Designing an antibody Fv against a Paenibacillus carrier domain-containing protein

Target sequence: MDESAVKETVIRSLEDVLEKKIPSIEECNLINEGLDSFKLLNLLVLLEEELNFEFEDHDLAPENFTTLAAFMNMLSKYNVDTS

Starting Fv, with VH and VL each numbered sequentially: VH: EVQLQESGPSLVKPSQTLSLTCSVTGDSISSYALSWIRKFPGNKLEYMGYILGEFAPDYHPSLKSRISITRDTSKNQYYLQLNSVTTEDTATYYCASVRPSVWGAGTTVTVSS VL: DIVLTQSPATLSVTPGDSVSLSCRASQSVRKYLHWYQQKSHESPRLLIKYATTLVSGIPSRFSGSGSGTDFTLSINSVETEDFGMYFCQQAHESPVTFGGGTKLEIK

The two are predicted to dock like this:
Amino acid sequence: MDESAVKETVIRSLEDVLEKKIPSIEECNLINEGLDSFKLLNLLVLLEEELNFEFEDHDLAPENFTTLAAFMNMLSKYNVDTS
Amino acid sequence: EVQLQESGPSLVKPSQTLSLTCSVTGDSISSYALSWIRKFPGNKLEYMGYILGEFAPDYHPSLKSRISITRDTSKNQYYLQLNSVTTEDTATYYCASVRPSVWGAGTTVTVSS
Amino acid sequence: DIVLTQSPATLSVTPGDSVSLSCRASQSVRKYLHWYQQKSHESPRLLIKYATTLVSGIPSRFSGSGSGTDFTLSINSVETEDFGMYFCQQAHESPVTFGGGTKLEIK
């Protein structure tokens, strides 16, 4: 996995579903920035298509989506494709 | 392929609780989100809410005080409870998955004394 | 709540005609607009997701266009199996809402 390319895709997708740039995205609480379960659903579908993989149901827990770091750590379990 | 089927009572009295079950069969569940939608007489569709993974459910604001959506992953089942029903809750109730996008056949519930 | 207004309410056509169904949103839903078909005595079936993406298994005579507030479902050369109800759905903001539907019927 090319972590840098995946991270850029995740950041771009997060800013797209939240409809704003987030300068503090590396450190912020994503829930406080407006990532509710509804926007999360849109994000998950987008990422599955862009990164060509499928999330497992048990990974879809709040602690995995509170920060970018937690999200990237959960993604490291998957064999994602940035091309 | 994934199939969804709603089940529950076809007649419920006003002020009672409507309880429906959505059973998911077919391949292993690949959908991580399930929605409940109802279709009123006159063909109006209302999205009632959904459940995503282990997140708290998201509900339509007008239903939030009396709706509950839950699941039992060991049974591949999802549940809808709607408290304090009135005749205005008469509708055909559907469950629907997100991935793949599949709707159940629907179950018609009449609220009448 | 975002209101979706579909027009026309009923569209009467002969098989072979090409048609366009309109869905207008009360505020921008960006690309988060989906189209469903529901035939008599059947469950709704997703045709187009994210305004323009044809769902796998759906005939290529169906296409979607638009973004923001104005959306169109197009059917090139209507077939007899296409008659039924068509609904748009926005999934941009909670609560998810549907349009009132367009009935496509044989002339």
């Amino acid at each position: 996995m090319d972590e840098s390319a995946v991270k850029e895709t995740v950041i771009r997708s997060l800013e797209d579903v939240l409809e704003k740039k987030i300068p503090s995205i590396e450190e912020c609480n994503l829930i406080n920035e407006g990532l509710d379960s509804f926007k999360l659903l849109n994000l998950l579908v987008l990422l599955e298509e862009e990164l060509n993989f499928e999330f497992e149901d048990h990974d879809l827990a709040p602690e995995n989506f509170t920060t970018l770091a937690a999200f990237m750590n959960m993604l490291s379990k998957y064999n994602v494709d940035t091309s | 392929e994934v199939q969804l089927q709603e089940s529950g009572p076809s007649l419920v009295k006003p002020s009672q609780t409507l309880s429906l079950t959505c059973s998911v069969t077919g391949d292993s569940i690949s959908s991580y989100a399930l929605s409940w939608i109802r279709k009123f007489p006159g063909n109006k569709l209302e999205y009632m809410g959904y459940i995503l993974g282990e997140f708290a459910p998201d509900y339509h604001p007008s239903l939030k005080s009396r709706i509950s959506i839950t699941r039992d992953t060991s049974k591949n089942q999802y549940y809808l409870q709607l408290n304090s029903v009135t005749t205005e809750d008469t509708a055909t109730y559907y469950c629907a998955s997100v991935r793949p996008s599949v709707w159940g056949a629907g179950t018609t519930v009449t609220v009448s004394s | 709540d975002i209101v979706l207004t579909q027009s026309p309410a009923t569209l009467s056509v002969t098989p072979g005609d090409s048609v366009s169904l309109s869905c207008r949103a009360s505020q921008s839903v960006r690309k988060y607009l989906h189209w469903y078909q529901q035939k008599s005595h059947e469950s709704p079936r997703l045709l187009i997701k994210y305004a323009t993406t044809l769902v796998s298994g759906i005939p290529s005579r169906f296409s979607g266009s638009g973004s923001g507030t104005d959306f169109t479902l197009s059917i090139n050369s209507v077939e007899t199996e296409d008659f039924g109800m068509y609904f748009c759905q926005q999934a941009h903001e909670s609560p998810v809402t549907f349009g009132g539907g367009t009935k496509l019927e044989i002339k």

All structures and effects on binding described here are a model's predictions, not measurements.

What happens with VL Y32V, where the CDR-L1 tyrosine rests against target Asn42? The modelled interaction gets weaker, so the starting design remains the running best. Valine only grazes Asn42 and is probably too short to cover the same surface.

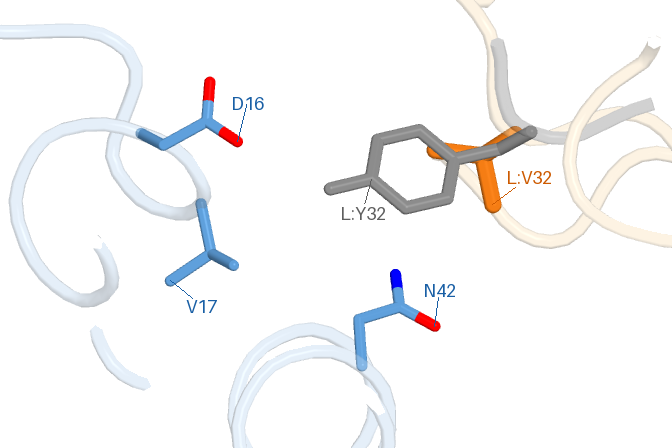
VL Y32V near target Asp16, Val17 and Asn42, with the old side chain gray, the new one orange and target residues blue. Each close-up shows one of several predicted models, with close polar atoms joined by dashes; the text follows the consensus of the predictions, so the two can differ.

How does VH G53R with VL R30Q/K49R fare? VH Gly53 skims target Asp57 and Leu60, while VL Arg30 and Lys49 form salt bridges with target Asp16 and Glu49. This design weakens the modelled interaction. Arg53 pairs with Asp57 and Arg49 keeps the Glu49 bridge, but Gln30 gives up the one to Asp16. VH Glu54 also loses its backbone hydrogen bond to target Leu60, and either loss could outweigh the gain.

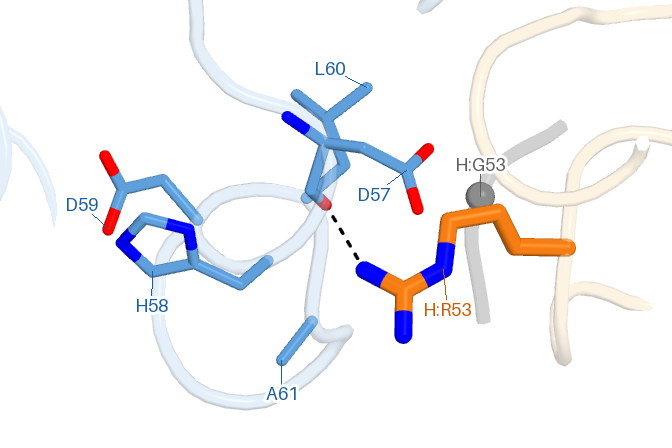
VH G53R beside target Asp57, His58 and Leu60.

What does VL K49P do, at the framework lysine paired with target Glu49? The modelled interaction is about the same, and the running best stands. Proline makes no lasting target contact, which suggests that this salt bridge contributes little.

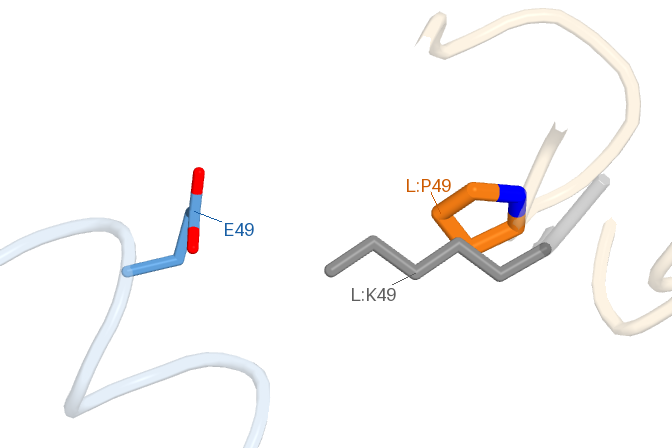
VL K49P with target Glu49.

What follows from VH Y50F/L52Q with VL R30N? VH Tyr50 hydrogen-bonds to target Ser37 and Phe38, VH Leu52 touches Ser37, Leu40 and Leu41, and VL Arg30 pairs with Asp16. Predicted strength hardly moves, and the changes are dropped. Phe50 lies against Ser37, Phe38 and Leu41 without hydrogen bonds, Gln52 keeps only Leu41, and Asn30 loses the salt bridge. The contacts do not explain why so much loss costs so little.

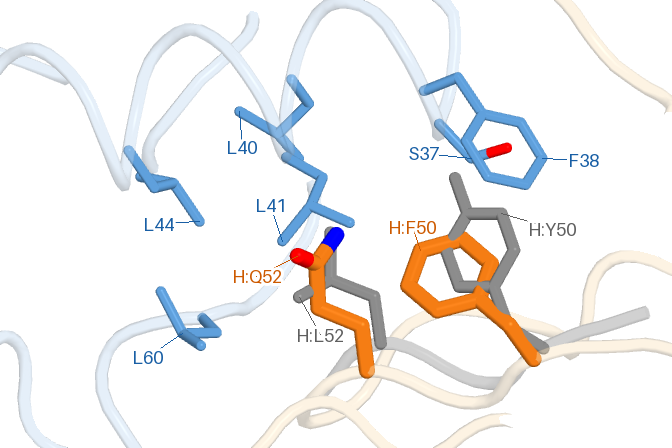
VH Y50F/L52Q near target Ser37, Phe38, Leu40 and Leu41.

Where does VH Y32D/G53A with VL R30Q lead? VH Tyr32 covers target Leu44, Phe55 and Leu60 and hydrogen-bonds to Glu48, VH Gly53 skims Asp57 and Leu60, and VL Arg30 pairs with Asp16. The result is a weaker modelled interaction. Ala53 reaches Leu60 and Gln30 touches target Glu19, but Asp32 loses the ring's contacts and sits near Asp57. Repulsion between these acids is a plausible cause, though the Asp16 bridge is gone too.

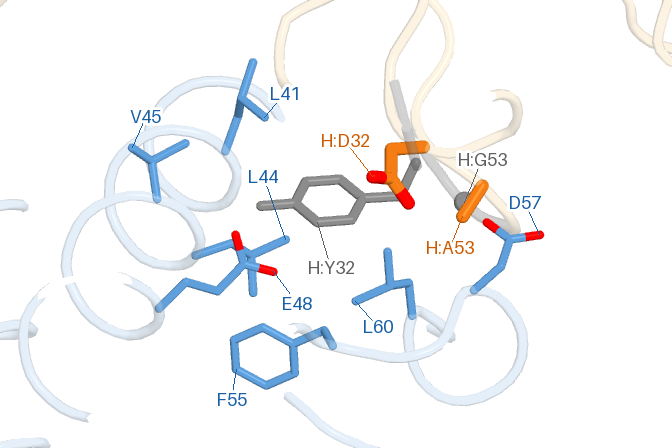
VH Y32D/G53A near target Leu44, Glu48, Asp57 and Leu60.

And VH E54F/R99K? Glu54 touches target Ala61 and bonds to Leu60 backbone to backbone, while Arg99 pairs with target Glu48 and touches target Glu54. The modelled interaction gets stronger, making this the running best. Phe54 keeps its predecessor's contacts and adds target His58, and Lys99 preserves the Glu48 bridge. Removing a negative charge near an acidic surface may help, but neither change is tested alone.

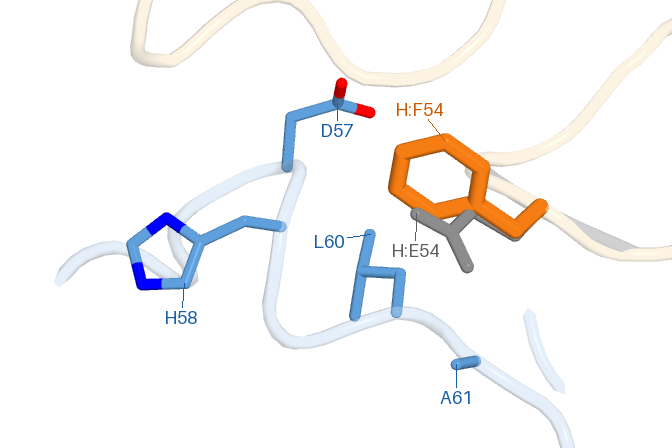
VH E54F beside target His58, Leu60 and Ala61.

What is the effect of VH F55P/D58E? Phe55 sits among target Leu40, Leu60, Ala61, Pro62 and Phe65, and Asp58 just reaches target Ser37. Here the modelled interaction becomes far weaker. Glu58 gains a hydrogen bond to Ser37, but Pro55 touches only that serine. Vacating the hydrophobic patch is the likely cost, and proline may also distort CDR-H2.

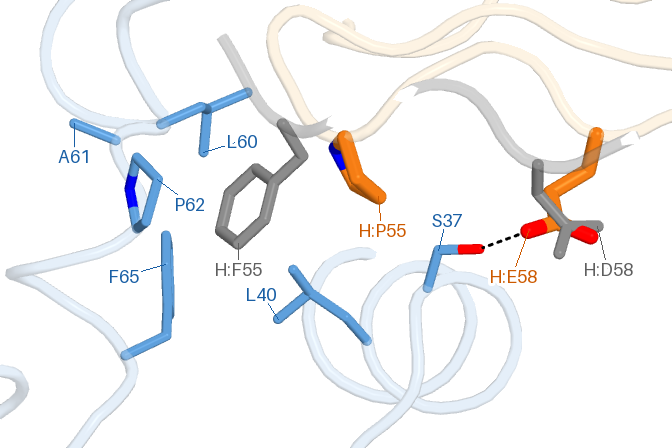
VH F55P/D58E near target Ser37, Leu40, Pro62 and Phe65.

How does VH Y32E/G53D compare? Tyr32 now contacts target Leu44, Glu48, Phe55, Asp57 and Leu60, and Gly53 lightly touches the last two. A much weaker modelled interaction results. Glu32 holds no stable contact, Asp53 only brushes Leu60, and VH Phe54 loses its backbone bond to that leucine. The new carboxylates probably suit neither the hydrophobic surface nor the target acids around it.

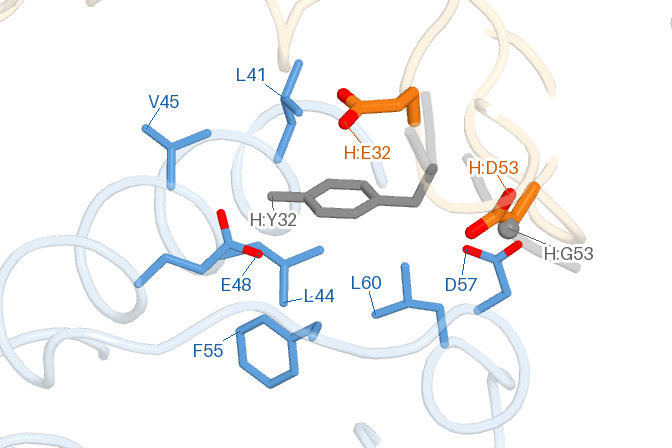
VH Y32E/G53D near target Glu48, Asp57 and Leu60.

What about VH L52F, where the leucine now meets target Leu40, Leu41 and Leu44? This change strengthens the modelled interaction and joins the running best. Phe52 keeps those contacts and extends to target Leu60, although VH Tyr32 gives up some of its own. The larger ring seems to fill this leucine-rich surface more completely.

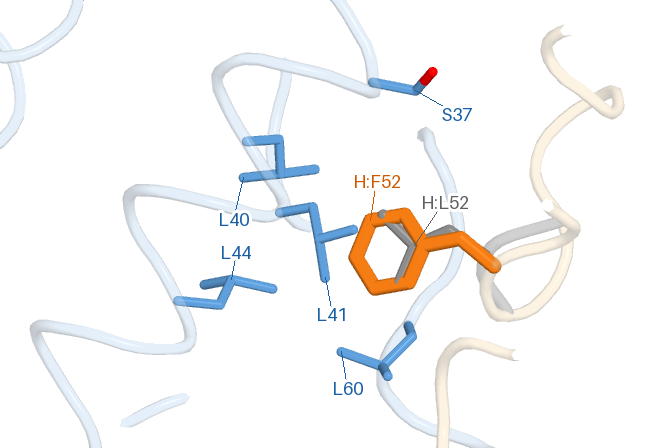
VH L52F among target Leu40, Leu41, Leu44 and Leu60.

What comes of VH A56Y, at an alanine with no lasting target contact? The modelled interaction is essentially unchanged, and alanine stays. Tyrosine finds no partner either, so the extra bulk presumably lies outside the interface.

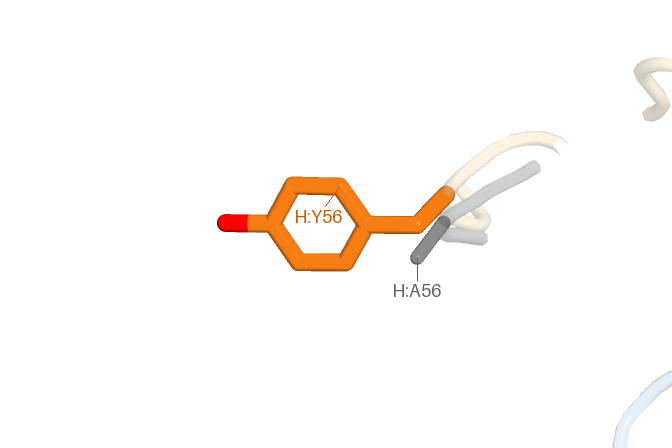
VH A56Y, with no target residue close enough to draw.

How does VH F54R play out, given that Phe54 touches target His58 and Ala61 and bonds to the Leu60 backbone? Predicted strength stays about level, and Phe54 is retained. Arginine loses His58 but keeps Ala61 and the backbone bond. This suggests that the main chain matters more here than an aromatic ring.

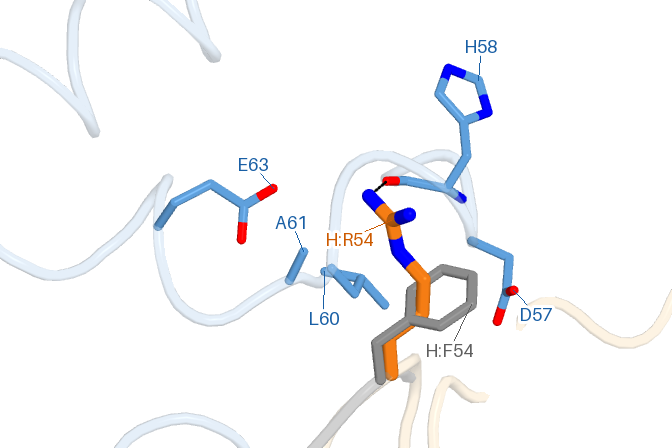
VH F54R beside target His58, Leu60 and Ala61.

And VH Y32H, with Tyr32 now against target Leu41 and Leu60 and hydrogen-bonded to Glu48? The modelled interaction holds roughly steady, so tyrosine stays. His32 only grazes Leu60, but VH Ser31 picks up a hydrogen bond to Glu48. With Phe52 present, tyrosine appears dispensable, and the designs with acids here may have suffered more from charge than from losing the ring.

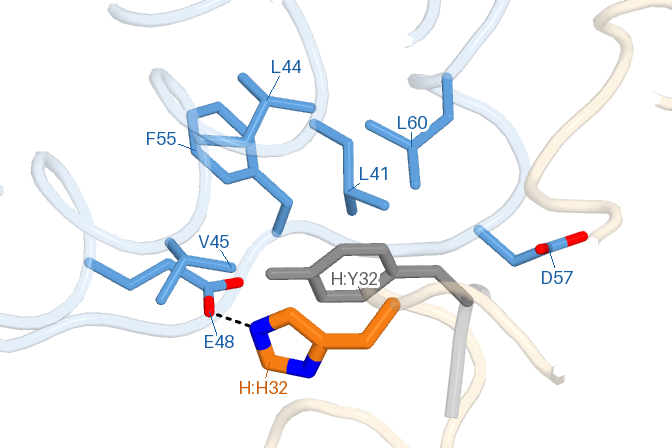
VH Y32H near target Leu41, Glu48 and Leu60.

What happens with VH F54I/V98L and VL Y50M? VH Phe54 contacts target His58, Leu60 and Ala61, VH Val98 skims Leu41 and Val45, and VL Tyr50 leans on Leu46. The modelled interaction weakens sharply. Leu98 fits more closely against Leu41 and Val45, but Met50 scarcely reaches Leu46. Ile54 shifts to target Pro62 and loses the Leu60 backbone bond, while VH Phe55 loses target Ala61 and Phe65. A displaced CDR-H2 is a likely cause, though no single change can be blamed.

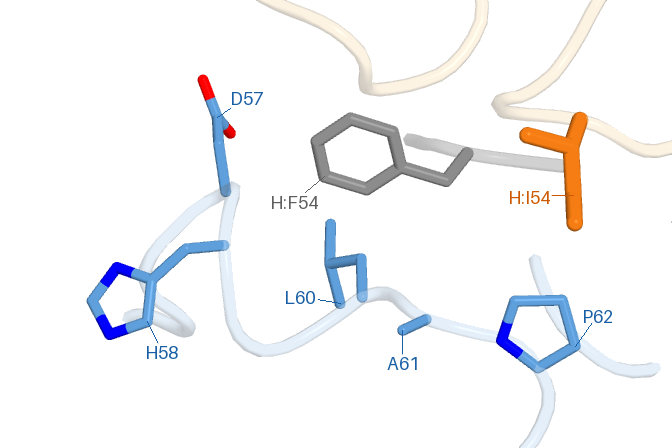
VH F54I near target His58, Leu60, Ala61 and Pro62.

How does VH S30H/F55W with VL K31F fare? VH Ser30 has no stable contact, VH Phe55 touches target Ser37, Leu40, Leu60, Ala61, Pro62 and Phe65, and VL Lys31 brushes Asp16 and Leu46. The modelled interaction gets stronger, and all three changes enter the running best. His30 meets target Glu54, Phe31 settles against Leu46, and Trp55 trades Leu60 and Ala61 for target Ile31 and Asp36. Broader hydrophobic coverage may explain the gain, but each change's share is unknown.

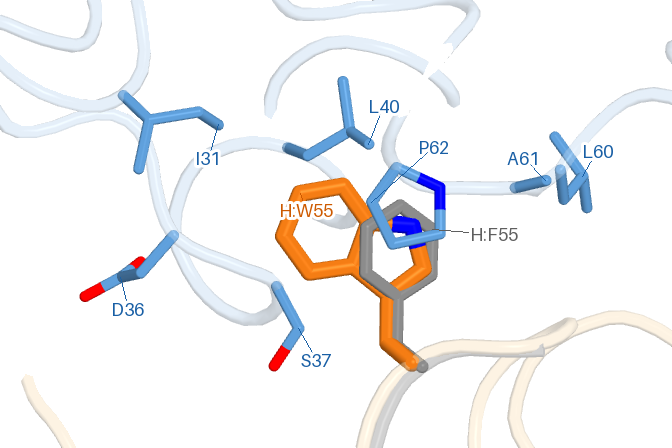
VH F55W among target Ile31, Asp36, Ser37, Leu40 and Pro62.

What does VL T53Q do, at a threonine with no lasting target contact? It leaves the modelled interaction much as it was and is not kept. Glutamine only just reaches target Glu49, probably too loosely to matter.

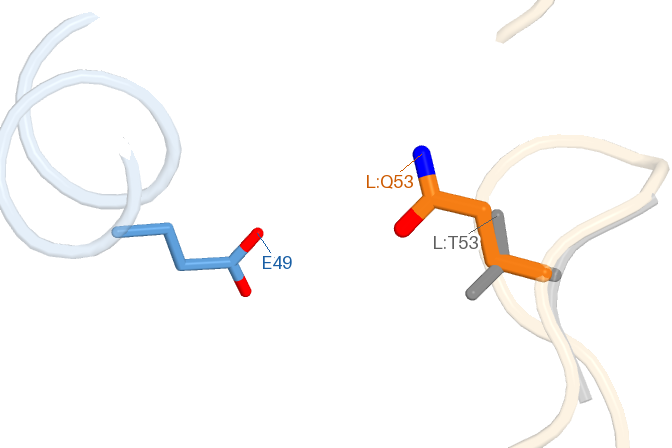
VL T53Q with target Glu49.

The best design overall carries VH S30H/L52F/E54F/F55W/R99K and VL K31F. Its modelled interaction is far stronger than the starting design's, and its interface is predicted with confidence.

Final sequence: VH: EVQLQESGPSLVKPSQTLSLTCSVTGDSIHSYALSWIRKFPGNKLEYMGYIFGFWAPDYHPSLKSRISITRDTSKNQYYLQLNSVTTEDTATYYCASVKPSVWGAGTTVTVSS VL: DIVLTQSPATLSVTPGDSVSLSCRASQSVRFYLHWYQQKSHESPRLLIKYATTLVSGIPSRFSGSGSGTDFTLSINSVETEDFGMYFCQQAHESPVTFGGGTKLEIK

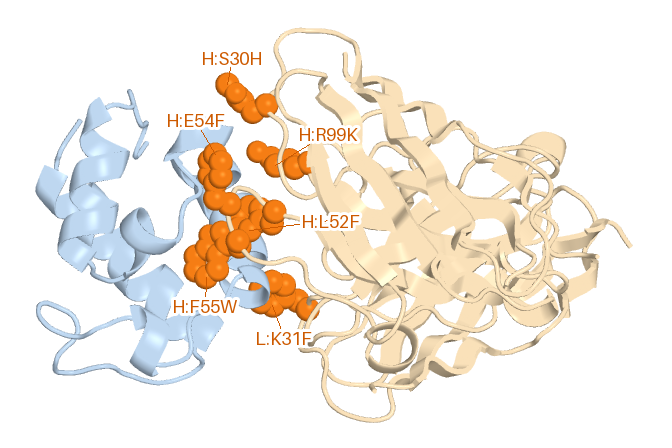
The final complex, with the target pale blue, the binder pale orange and side chains that differ from the start as orange spheres.

For this target, the predictions favor large aromatic side chains in CDR-H2: phenylalanine at VH 52 over target Leu40, Leu41, Leu44 and Leu60, and phenylalanine or tryptophan at VH 55 against Leu40, Pro62 and Phe65. VH 54 accepts phenylalanine or arginine, and every design that loses its backbone bond to Leu60 is predicted to be weaker. In VL, tyrosine outperforms valine at 32, beside target Asn42, and phenylalanine at 31, on Leu46, belongs to a favored combination.

Around this core, the best model keeps VH Tyr50 on target Ser37 and Phe38, and pairs VH Lys99, VH Arg71 and VL Arg30 with target Glu48, Asp57 and Asp16. None of these is shown to be essential, and the VL Lys49 bridge to Glu49 appears optional. The predictions argue against acids at VH 32 and 53, proline at VH 55 and other changes that pull CDR-H2 away from the target, although that evidence comes from combined changes.